# Mutations in a minibinder against a Lactobacillaceae phage protein

Target, a phage protein from Lactobacillaceae: MADNVLMAYHIVHDPDERAKHVLNTKKLYKWRITEKTKGTPVVGNVALVQTQFAKRTPVMIYATKEVANDLSDLQPVKEFTNNRDQETVNQMFDDLMK

Starting binder: DDEEILEGLSFEDLGRNMVNLILRVIDIYESGQDESELQALRRIFRPKRRAARRKARSRRQRRFFRKVVRLFERHYRAALRRIRQ

The two are predicted to dock like this:
Amino acid sequence: MADNVLMAYHIVHDPDERAKHVLNTKKLYKWRITEKTKGTPVVGNVALVQTQFAKRTPVMIYATKEVANDLSDLQPVKEFTNNRDQETVNQMFDDLMK
Amino acid sequence: DDEEILEGLSFEDLGRNMVNLILRVIDIYESGQDESELQALRRIFRPKRRAARRKARSRRQRRFFRKVVRLFERHYRAALRRIRQ
Repeated sequence: MADNVLMAYHIVHDPDERAKHVLNTKKLYKWRITEKTKGTPVVGNVALVQTQFAKRTPVMIYATKEVANDLSDLQPVKEFTNNRDQETVNQMFDDLMK
Repeated sequence: DDEEILEGLSFEDLGRNMVNLILRVIDIYESGQDESELQALRRIFRPKRRAARRKARSRRQRRFFRKVVRLFERHYRAALRRIRQ
């Protein structure tokens, strides 16, 4: 609820397609998290975001944050996939911290 | 920028981030997904590793840090070997 910006890397396929457009995995891109966005972000999971080329493009979650600025220039996150919930991550963290 | 964000995170937040990244590498090994996803996870892990190293204070935190780094490297190498076979 509080976080409204997703920072993520585009997921780049097959480096053998050298002539094809390769997404820049060295640059973090931003998307707007809205009240319509489904799911909860977990770093390292995949989100589905809108881009100028497709409505549901997979990206890998780097971080989220809350900003007070106008975010109307950012395209929306459609969904956070729920490959791993935060409770599972917290449990493994606690186990390793022992 | 991403350095400012990382400086604002606690050791525990960074630790939880890194733990999920290990779990995602294990998922890639099991699913046989392509190398580009694996490389993206490494790109996410590296700056968080650096920030966590700087923030580790107690013996417990330093031990946790070493375990997490070792686990990530082990699973990353295994996943990479499987993809490249």

All structures and binding effects here were computed, not measured, and may be mistaken.

## K48→M

The first candidate changed binder K48, in helix 3, which lay against target V43 and Y62 and hydrogen-bonded to the Y62 backbone. K48→M was likely a setback, and the starting design remained the reference. Methionine kept only the packing with Y62, and binder N20 and R24 lost hydrogen bonds to target N45 and G44. Methionine's side chain cannot donate a hydrogen bond, and these losses probably outweighed small packing gains elsewhere.

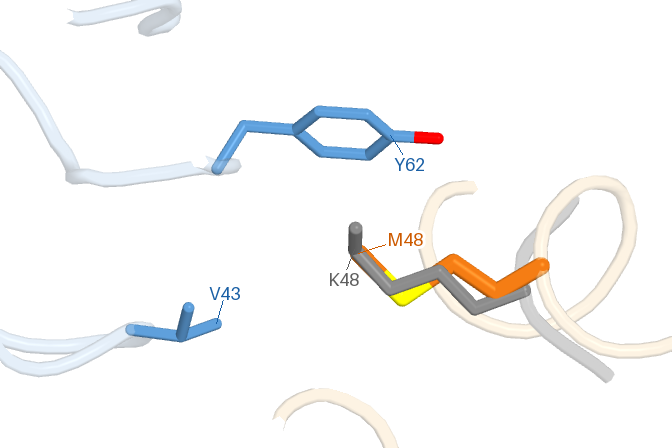
K48→M beside target V43 and Y62, with the old side chain gray, the new one orange and target residues blue. Dashes in these pictures mark polar contacts in a single prediction; the text counts only contacts that most of the models share.

## L21→G

Binder L21, in helix 2, only grazed target V43 and G44. Predicted affinity for the L21→G variant went down sharply, and no reliable bound structure emerged. Such light contacts hardly explain this, but glycine may have destabilized the helix or left a cavity in the binder.

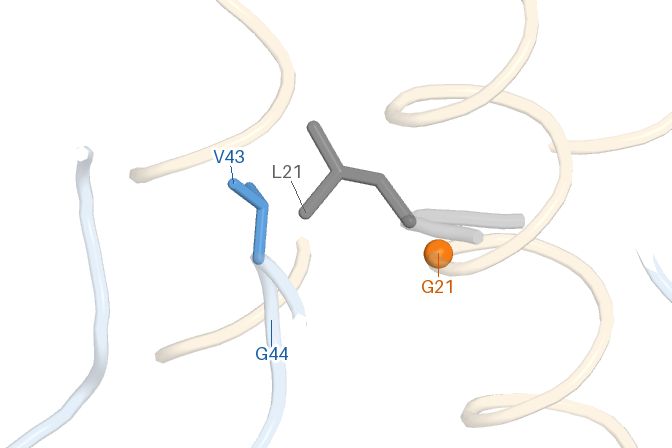
L21→G near target V43 and G44.

## N20→D/F64→D

Binder N20, in helix 2, touched target V42 and V89 and hydrogen-bonded to N45 and the V43 backbone. Binder F64, in helix 4, rested on target F93, L96 and M97. Introducing N20→D/F64→D was predicted to lower binding greatly, and the binder could not be placed with confidence. Aspartate lacks asparagine's donor group and is costly to bury among hydrophobic residues, so either mutation could have been responsible.

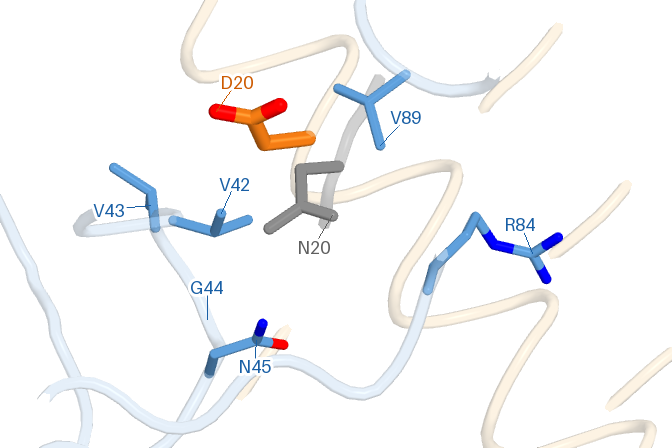
N20→D with target V42, V43, G44, N45, R84 and V89.

## G15→F

Binder G15, in helix 2, made glancing contact with target F93. The G15→F variant's affinity probably sank far below that of the reference, with no dependable binding geometry. Glycine lets a helix approach its partner closely, and there may have been no room for a phenyl ring.

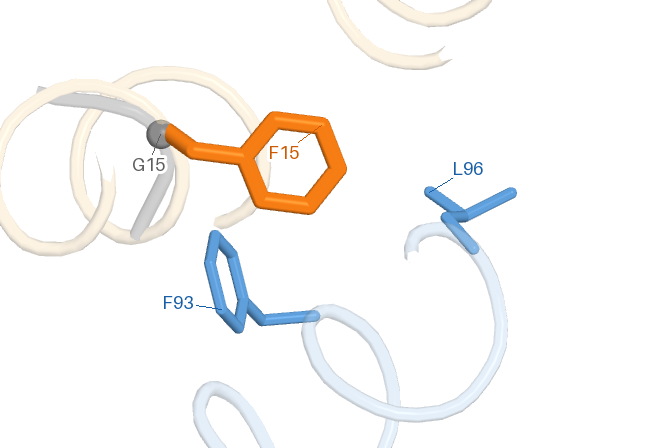
G15→F, laid onto the earlier design's pose, with target F93 and L96.

## R16→P/L23→K/E37→D

In helix 2, binder R16 hydrogen-bonded to target N90 and leaned on F93, while binder L23 nestled against target R84, V89 and M92. Binder E37, in helix 3, touched target I11. Against the target, this variant performed far worse than the reference in the prediction, and its placement was uncertain. Proline disrupts helices, and lysine would bring positive charge to a largely hydrophobic patch beside R84. Both were plausible causes, though neither was isolated.

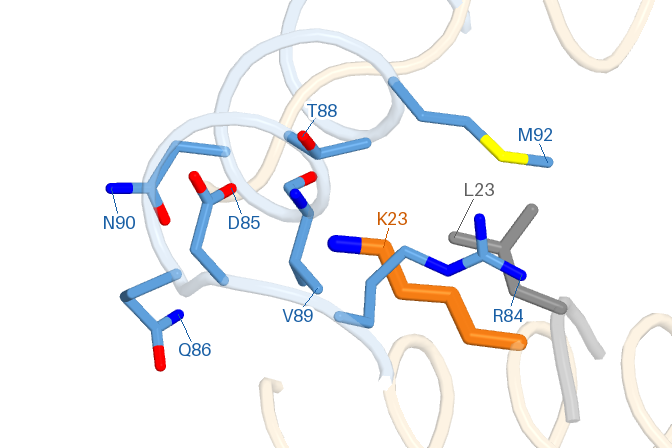
L23→K, laid onto the earlier design's pose, with target R84, V89, M92 and their neighbors.

## L6→I/N17→G/L71→A

Binder L6, in helix 1, brushed target Y62; binder N17, in helix 2, met target V43; and binder L71, in helix 4, met target L96. L6→I/N17→G/L71→A was likely a major setback, yielding no trustworthy complex. Glycine may have loosened helix 2 and alanine may have given up hydrophobic contact, but the effects could not be separated.

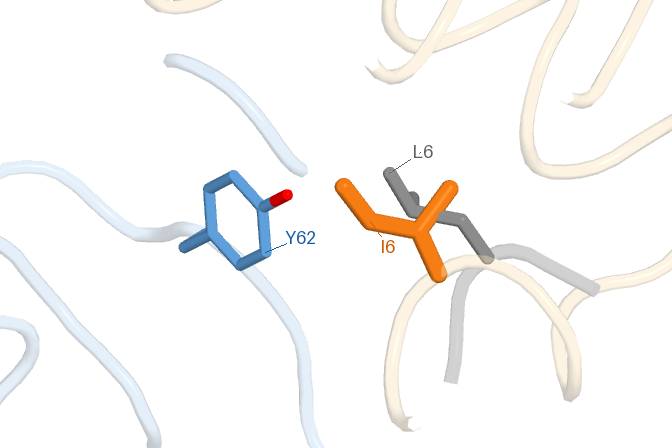
L6→I next to target Y62.

## R43→H

Binder R43, in helix 3, lay against target Y9 and K26, close to the lysine's positive charge. Predicted affinity for the R43→H variant went up substantially, and it became the reference. Histidine kept the contact with Y9 and reached target T25. In helix 1, binder D2 gained hydrogen bonds to target Y9 and Y62, and binder L6 settled against Y62. A shorter, mostly neutral side chain probably relieved the repulsion from K26.

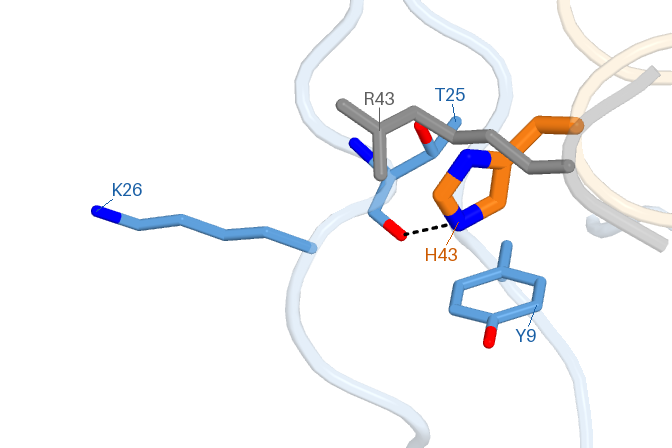
R43→H with target Y9, T25 and K26.

## Q39→V

Binder Q39, in helix 3, scarcely reached target L23. Introducing Q39→V was expected to leave binding about the same, and it was not kept. Valine made no consistent contact with the target, suggesting that this position contributed little.

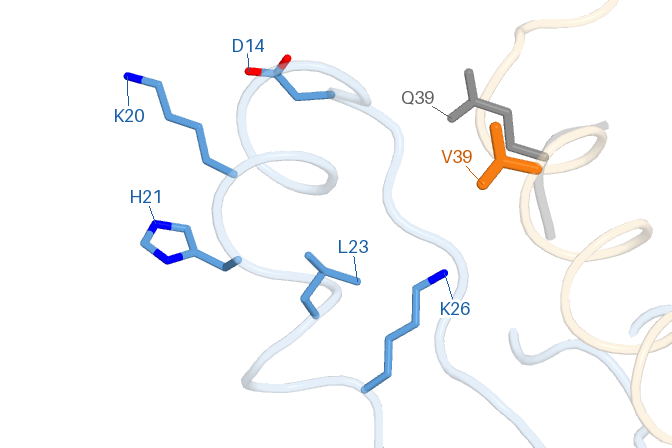
Q39→V near target D14, K20, H21, L23 and K26.

## L21→I/R24→M/H43→T

Binder L21 sat at the edge of target V43 and G44, and binder H43 touched target Y9 and T25. Binder R24, in helix 2, lay along target G44 and N45, hydrogen-bonding to the G44 backbone. The variant's affinity probably sank well below that of the reference. Methionine now met target V46, L48 and T81, isoleucine grazed V46, and threonine moved to I11, H21 and V22. These new partners suggested that the binder had shifted, perhaps after losing the arginine's hydrogen bond, though no single mutation could be blamed.

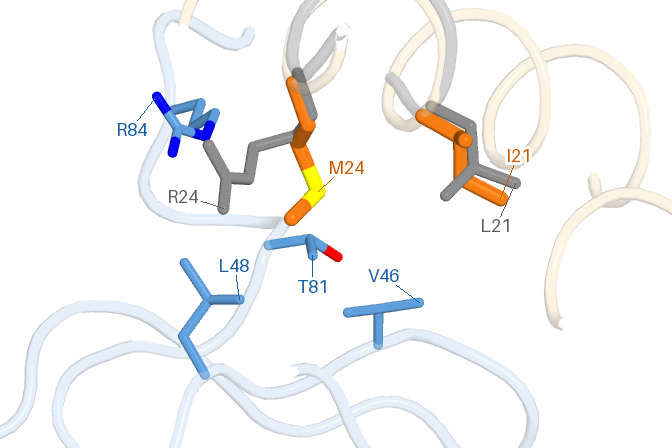
R24→M and L21→I, with the old binder laid onto the new pose, near target V46, L48, T81 and R84.

## I26→R/P47→N

Binder I26, in helix 2, had no regular partner on the target, and binder P47, in helix 3, rested on target Y62. Against the target, the I26→R/P47→N variant was predicted to perform better than the reference, and replaced it. Arginine remained out of steady contact and asparagine still met Y62, so the contacts did not explain the gain. Removing a proline may have steadied helix 3, but neither mutation was tested alone.

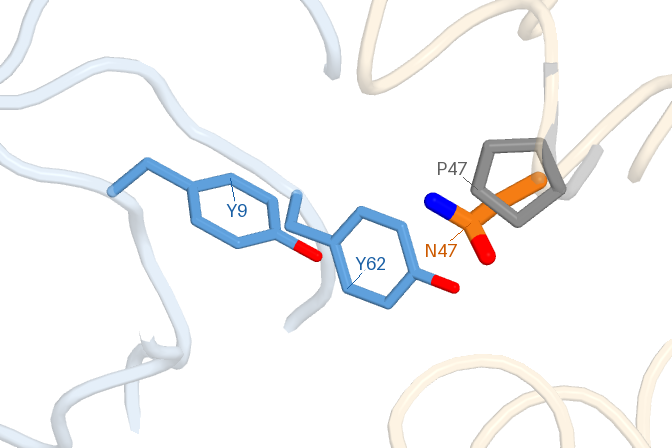
P47→N with target Y9 and Y62.

## I5→E/L9→K/K48→Y

In the reference, binder I5, in helix 1, touched target M7 and L28, while binder L9, in the following loop, had no lasting contact. Binder K48 lay against target Y62 and hydrogen-bonded to its backbone. I5→E/L9→K/K48→Y was likely an improvement, and all three mutations were carried forward.

Glutamate kept the M7 contact and formed a salt bridge with target K65, and the new lysine just reached target T64. Tyrosine touched target V43 and Y62 and, unlike the earlier methionine, preserved the hydrogen bond to the backbone. Binder N20 also gained a hydrogen bond to target R84. The charge pairing and the ring's broader packing may both have helped.

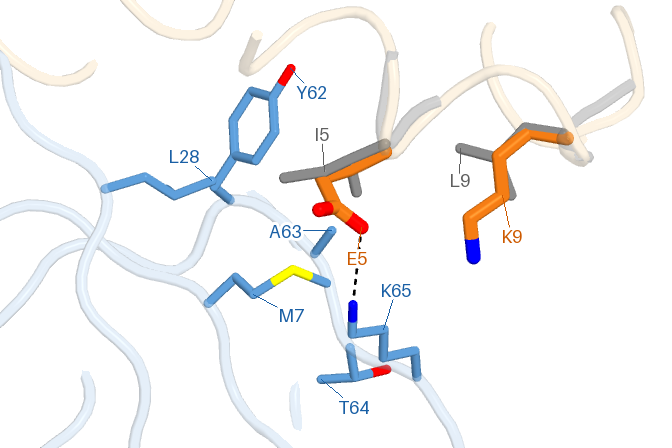
I5→E and L9→K with target M7, L28, Y62, A63, T64 and K65.

## R16→I/N17→D

Binder R16 still hydrogen-bonded to target N90 and touched F93, while binder N17 met target V43. Predicted affinity for the R16→I/N17→D variant stayed about the same, so the reference stood. Both replacements kept the packing, but the bond to N90 disappeared. That bond was apparently dispensable, perhaps because water could replace it.

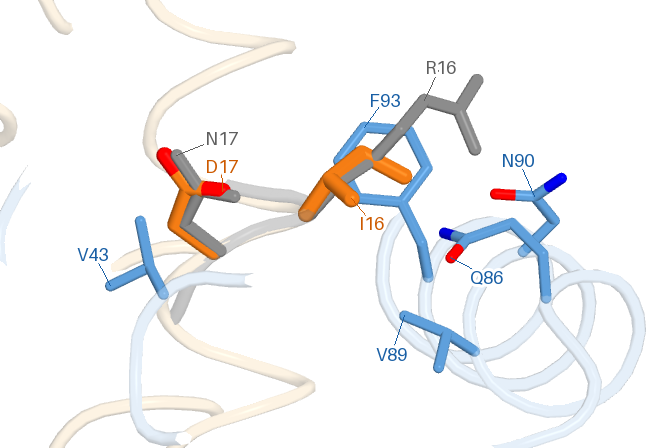
R16→I and N17→D with target V43, Q86, V89, N90 and F93.

## L6→Y/D34→Y

Binder L6 rested on target Y62, and binder D34, in the loop before helix 3, hydrogen-bonded to target H13. Introducing L6→Y/D34→Y was predicted to leave binding intact, and neither mutation was adopted. Binder Y6 added a hydrogen bond to Y62, and binder Y34 lay against H13, which now bonded to binder E37. However, binder D2 lost its hydrogen bonds to target Y9 and Y62, so gains and losses may have canceled.

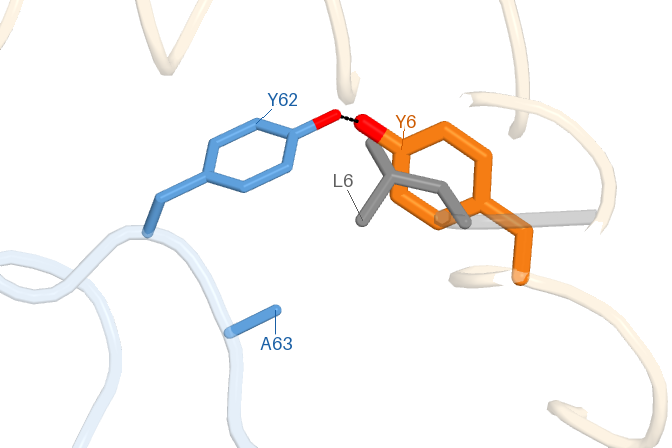
L6→Y beside target Y62 and A63.

## R16→Y

This candidate changed only binder R16, the partner of target N90 and F93. The R16→Y variant's affinity probably stayed level with that of the reference, which was retained. Tyrosine kept a hydrogen bond to N90 and spread across target V89, N90 and F93. The extra contact brought no evident benefit, suggesting that this position was not limiting.

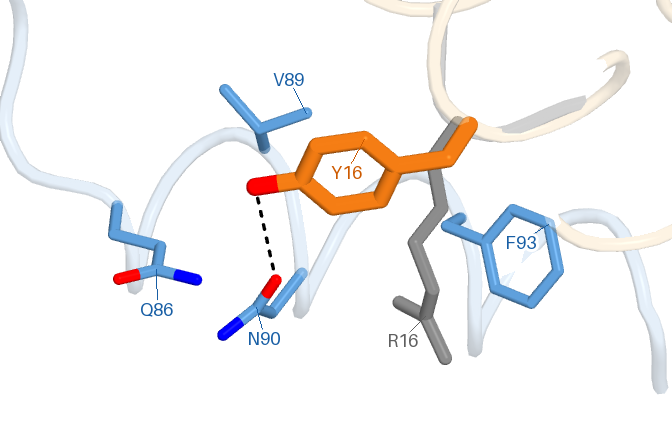
R16→Y with target Q86, V89, N90 and F93.

## R16→L/I44→V/F64→L

Alongside binder R16 at target N90 and F93, this candidate changed binder I44, in helix 3, which touched target Y9, M60 and Y62, and binder F64, which touched target F93, L96 and M97. Against the target, the variant performed on par with the reference in the prediction and was set aside. Binder L16 kept only F93, V44 lost M60, and L64 kept all of phenylalanine's partners. Hydrophobic character seemed to matter more than exact size.

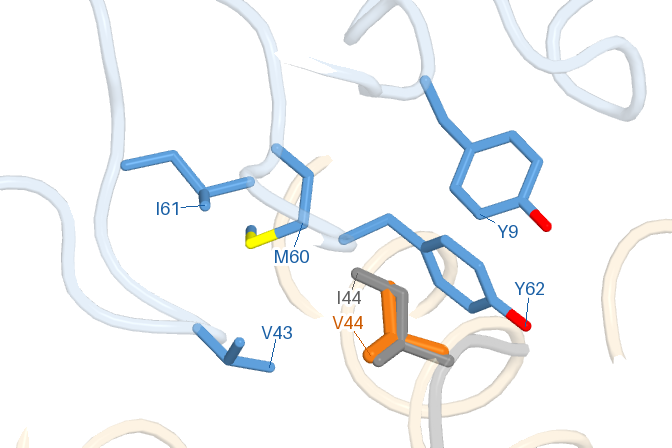
I44→V with target Y9, V43, M60, I61 and Y62.

## D2→S/F11→Y/R60→I

Binder D2 hydrogen-bonded to target Y9 and, through its own backbone, to Y62, and touched L28 and Y62. Binder F11, in helix 2, skimmed target M97, which also met binder R60 in helix 4. D2→S/F11→Y/R60→I was likely a wash and was not carried forward. Serine lost Y9 and L28 but kept the backbone bond, which needs no particular side chain. Tyrosine and isoleucine both lay against M97, possibly offsetting the loss.

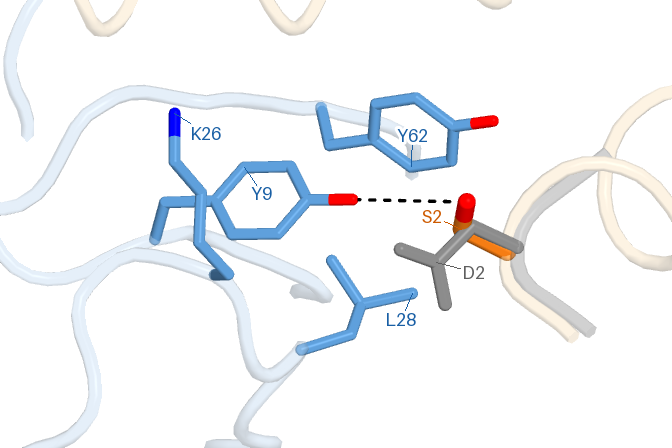
D2→S with target Y9, K26, L28 and Y62.

## Q33→E/H43→I

Binder Q33, in the loop before helix 3, had no steady partner, while binder H43 now touched target Y9 and K26. Predicted affinity for the Q33→E/H43→I variant stayed much the same, leaving the reference in place. Glutamate found no partner either, and isoleucine kept histidine's contacts, although binder S36 lost its bond to the target V12 backbone. This supported the idea that histidine had helped by removing a positive charge rather than by supplying a ring.

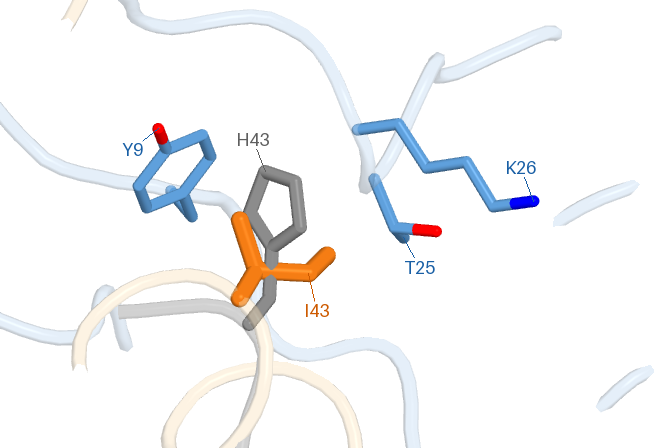
H43→I with target Y9, T25 and K26.

## E5→R/N20→D/L21→S

Binder E5 touched target M7 and paired with K65. Binder N20 met target V42 and hydrogen-bonded to N45, R84 and the V43 backbone, while binder L21 lay against V43. Introducing E5→R/N20→D/L21→S was predicted to lower binding markedly, and it was discarded. Arginine gave up the salt bridge and approached the like charge of target K30, aspartate lost all of asparagine's hydrogen bonds, and serine hardly reached V43. Each loss could have contributed.

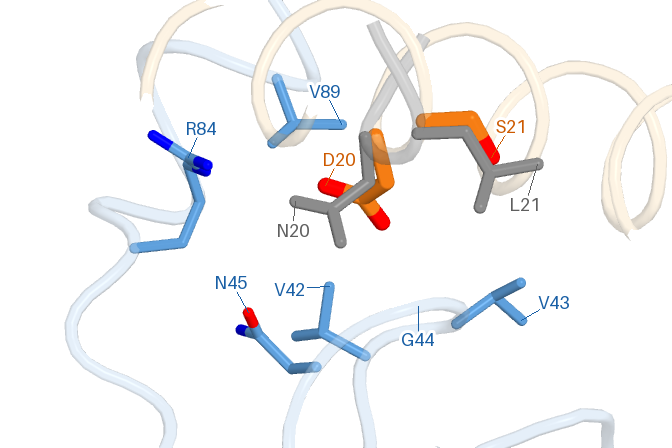
N20→D and L21→S with target V42, V43, G44, N45, R84 and V89.

## The final design

The best design combined I5→E/L9→K/I26→R/R43→H/P47→N/K48→Y. It was predicted to bind far better than the starting design, with a confidently modelled interface.

Final binder: DDEEELEGKSFEDLGRNMVNLILRVRDIYESGQDESELQALRHIFRNYRRAARRKARSRRQRRFFRKVVRLFERHYRAALRRIRQ

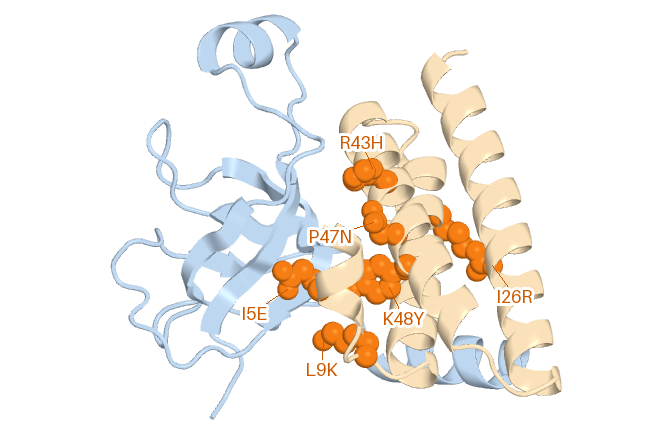
The final complex, with the target pale blue, the binder pale orange and the side chains that differ from the start as orange spheres.

## What this target wants from a binder

The predictions favored hydrophobic cover for the target helix bearing V89, M92, F93, L96 and M97, supplied by binder V19, I22, L23, F64 and L71. Leucine also served at binder position 64, and position 15 appeared to need a very small residue.

Around target V42 to N45 and R84, they favored keeping binder N20 and R24 as hydrogen-bonding partners and D27 in its salt bridge with R84. Every candidate that replaced binder N20 or L21 fared much worse, though only L21→G was tested alone.

On the face bearing target Y9, M60 and Y62, they favored a hydrophobic residue at binder position 44 and, at 48, a side chain such as tyrosine that could both pack and hydrogen-bond. The clearest preference was for histidine over arginine at binder position 43, near target K26, where isoleucine also appeared acceptable. Glutamate at binder position 5 suited target K65, though its effect was never isolated.

Binder position 16 tolerated isoleucine, leucine and tyrosine, and extra contacts there brought no predicted gain. The features to avoid appeared to be positive charge beside the target's lysines, charge in the hydrophobic patch, bulk at binder position 15, and new glycines or prolines within the binding helices.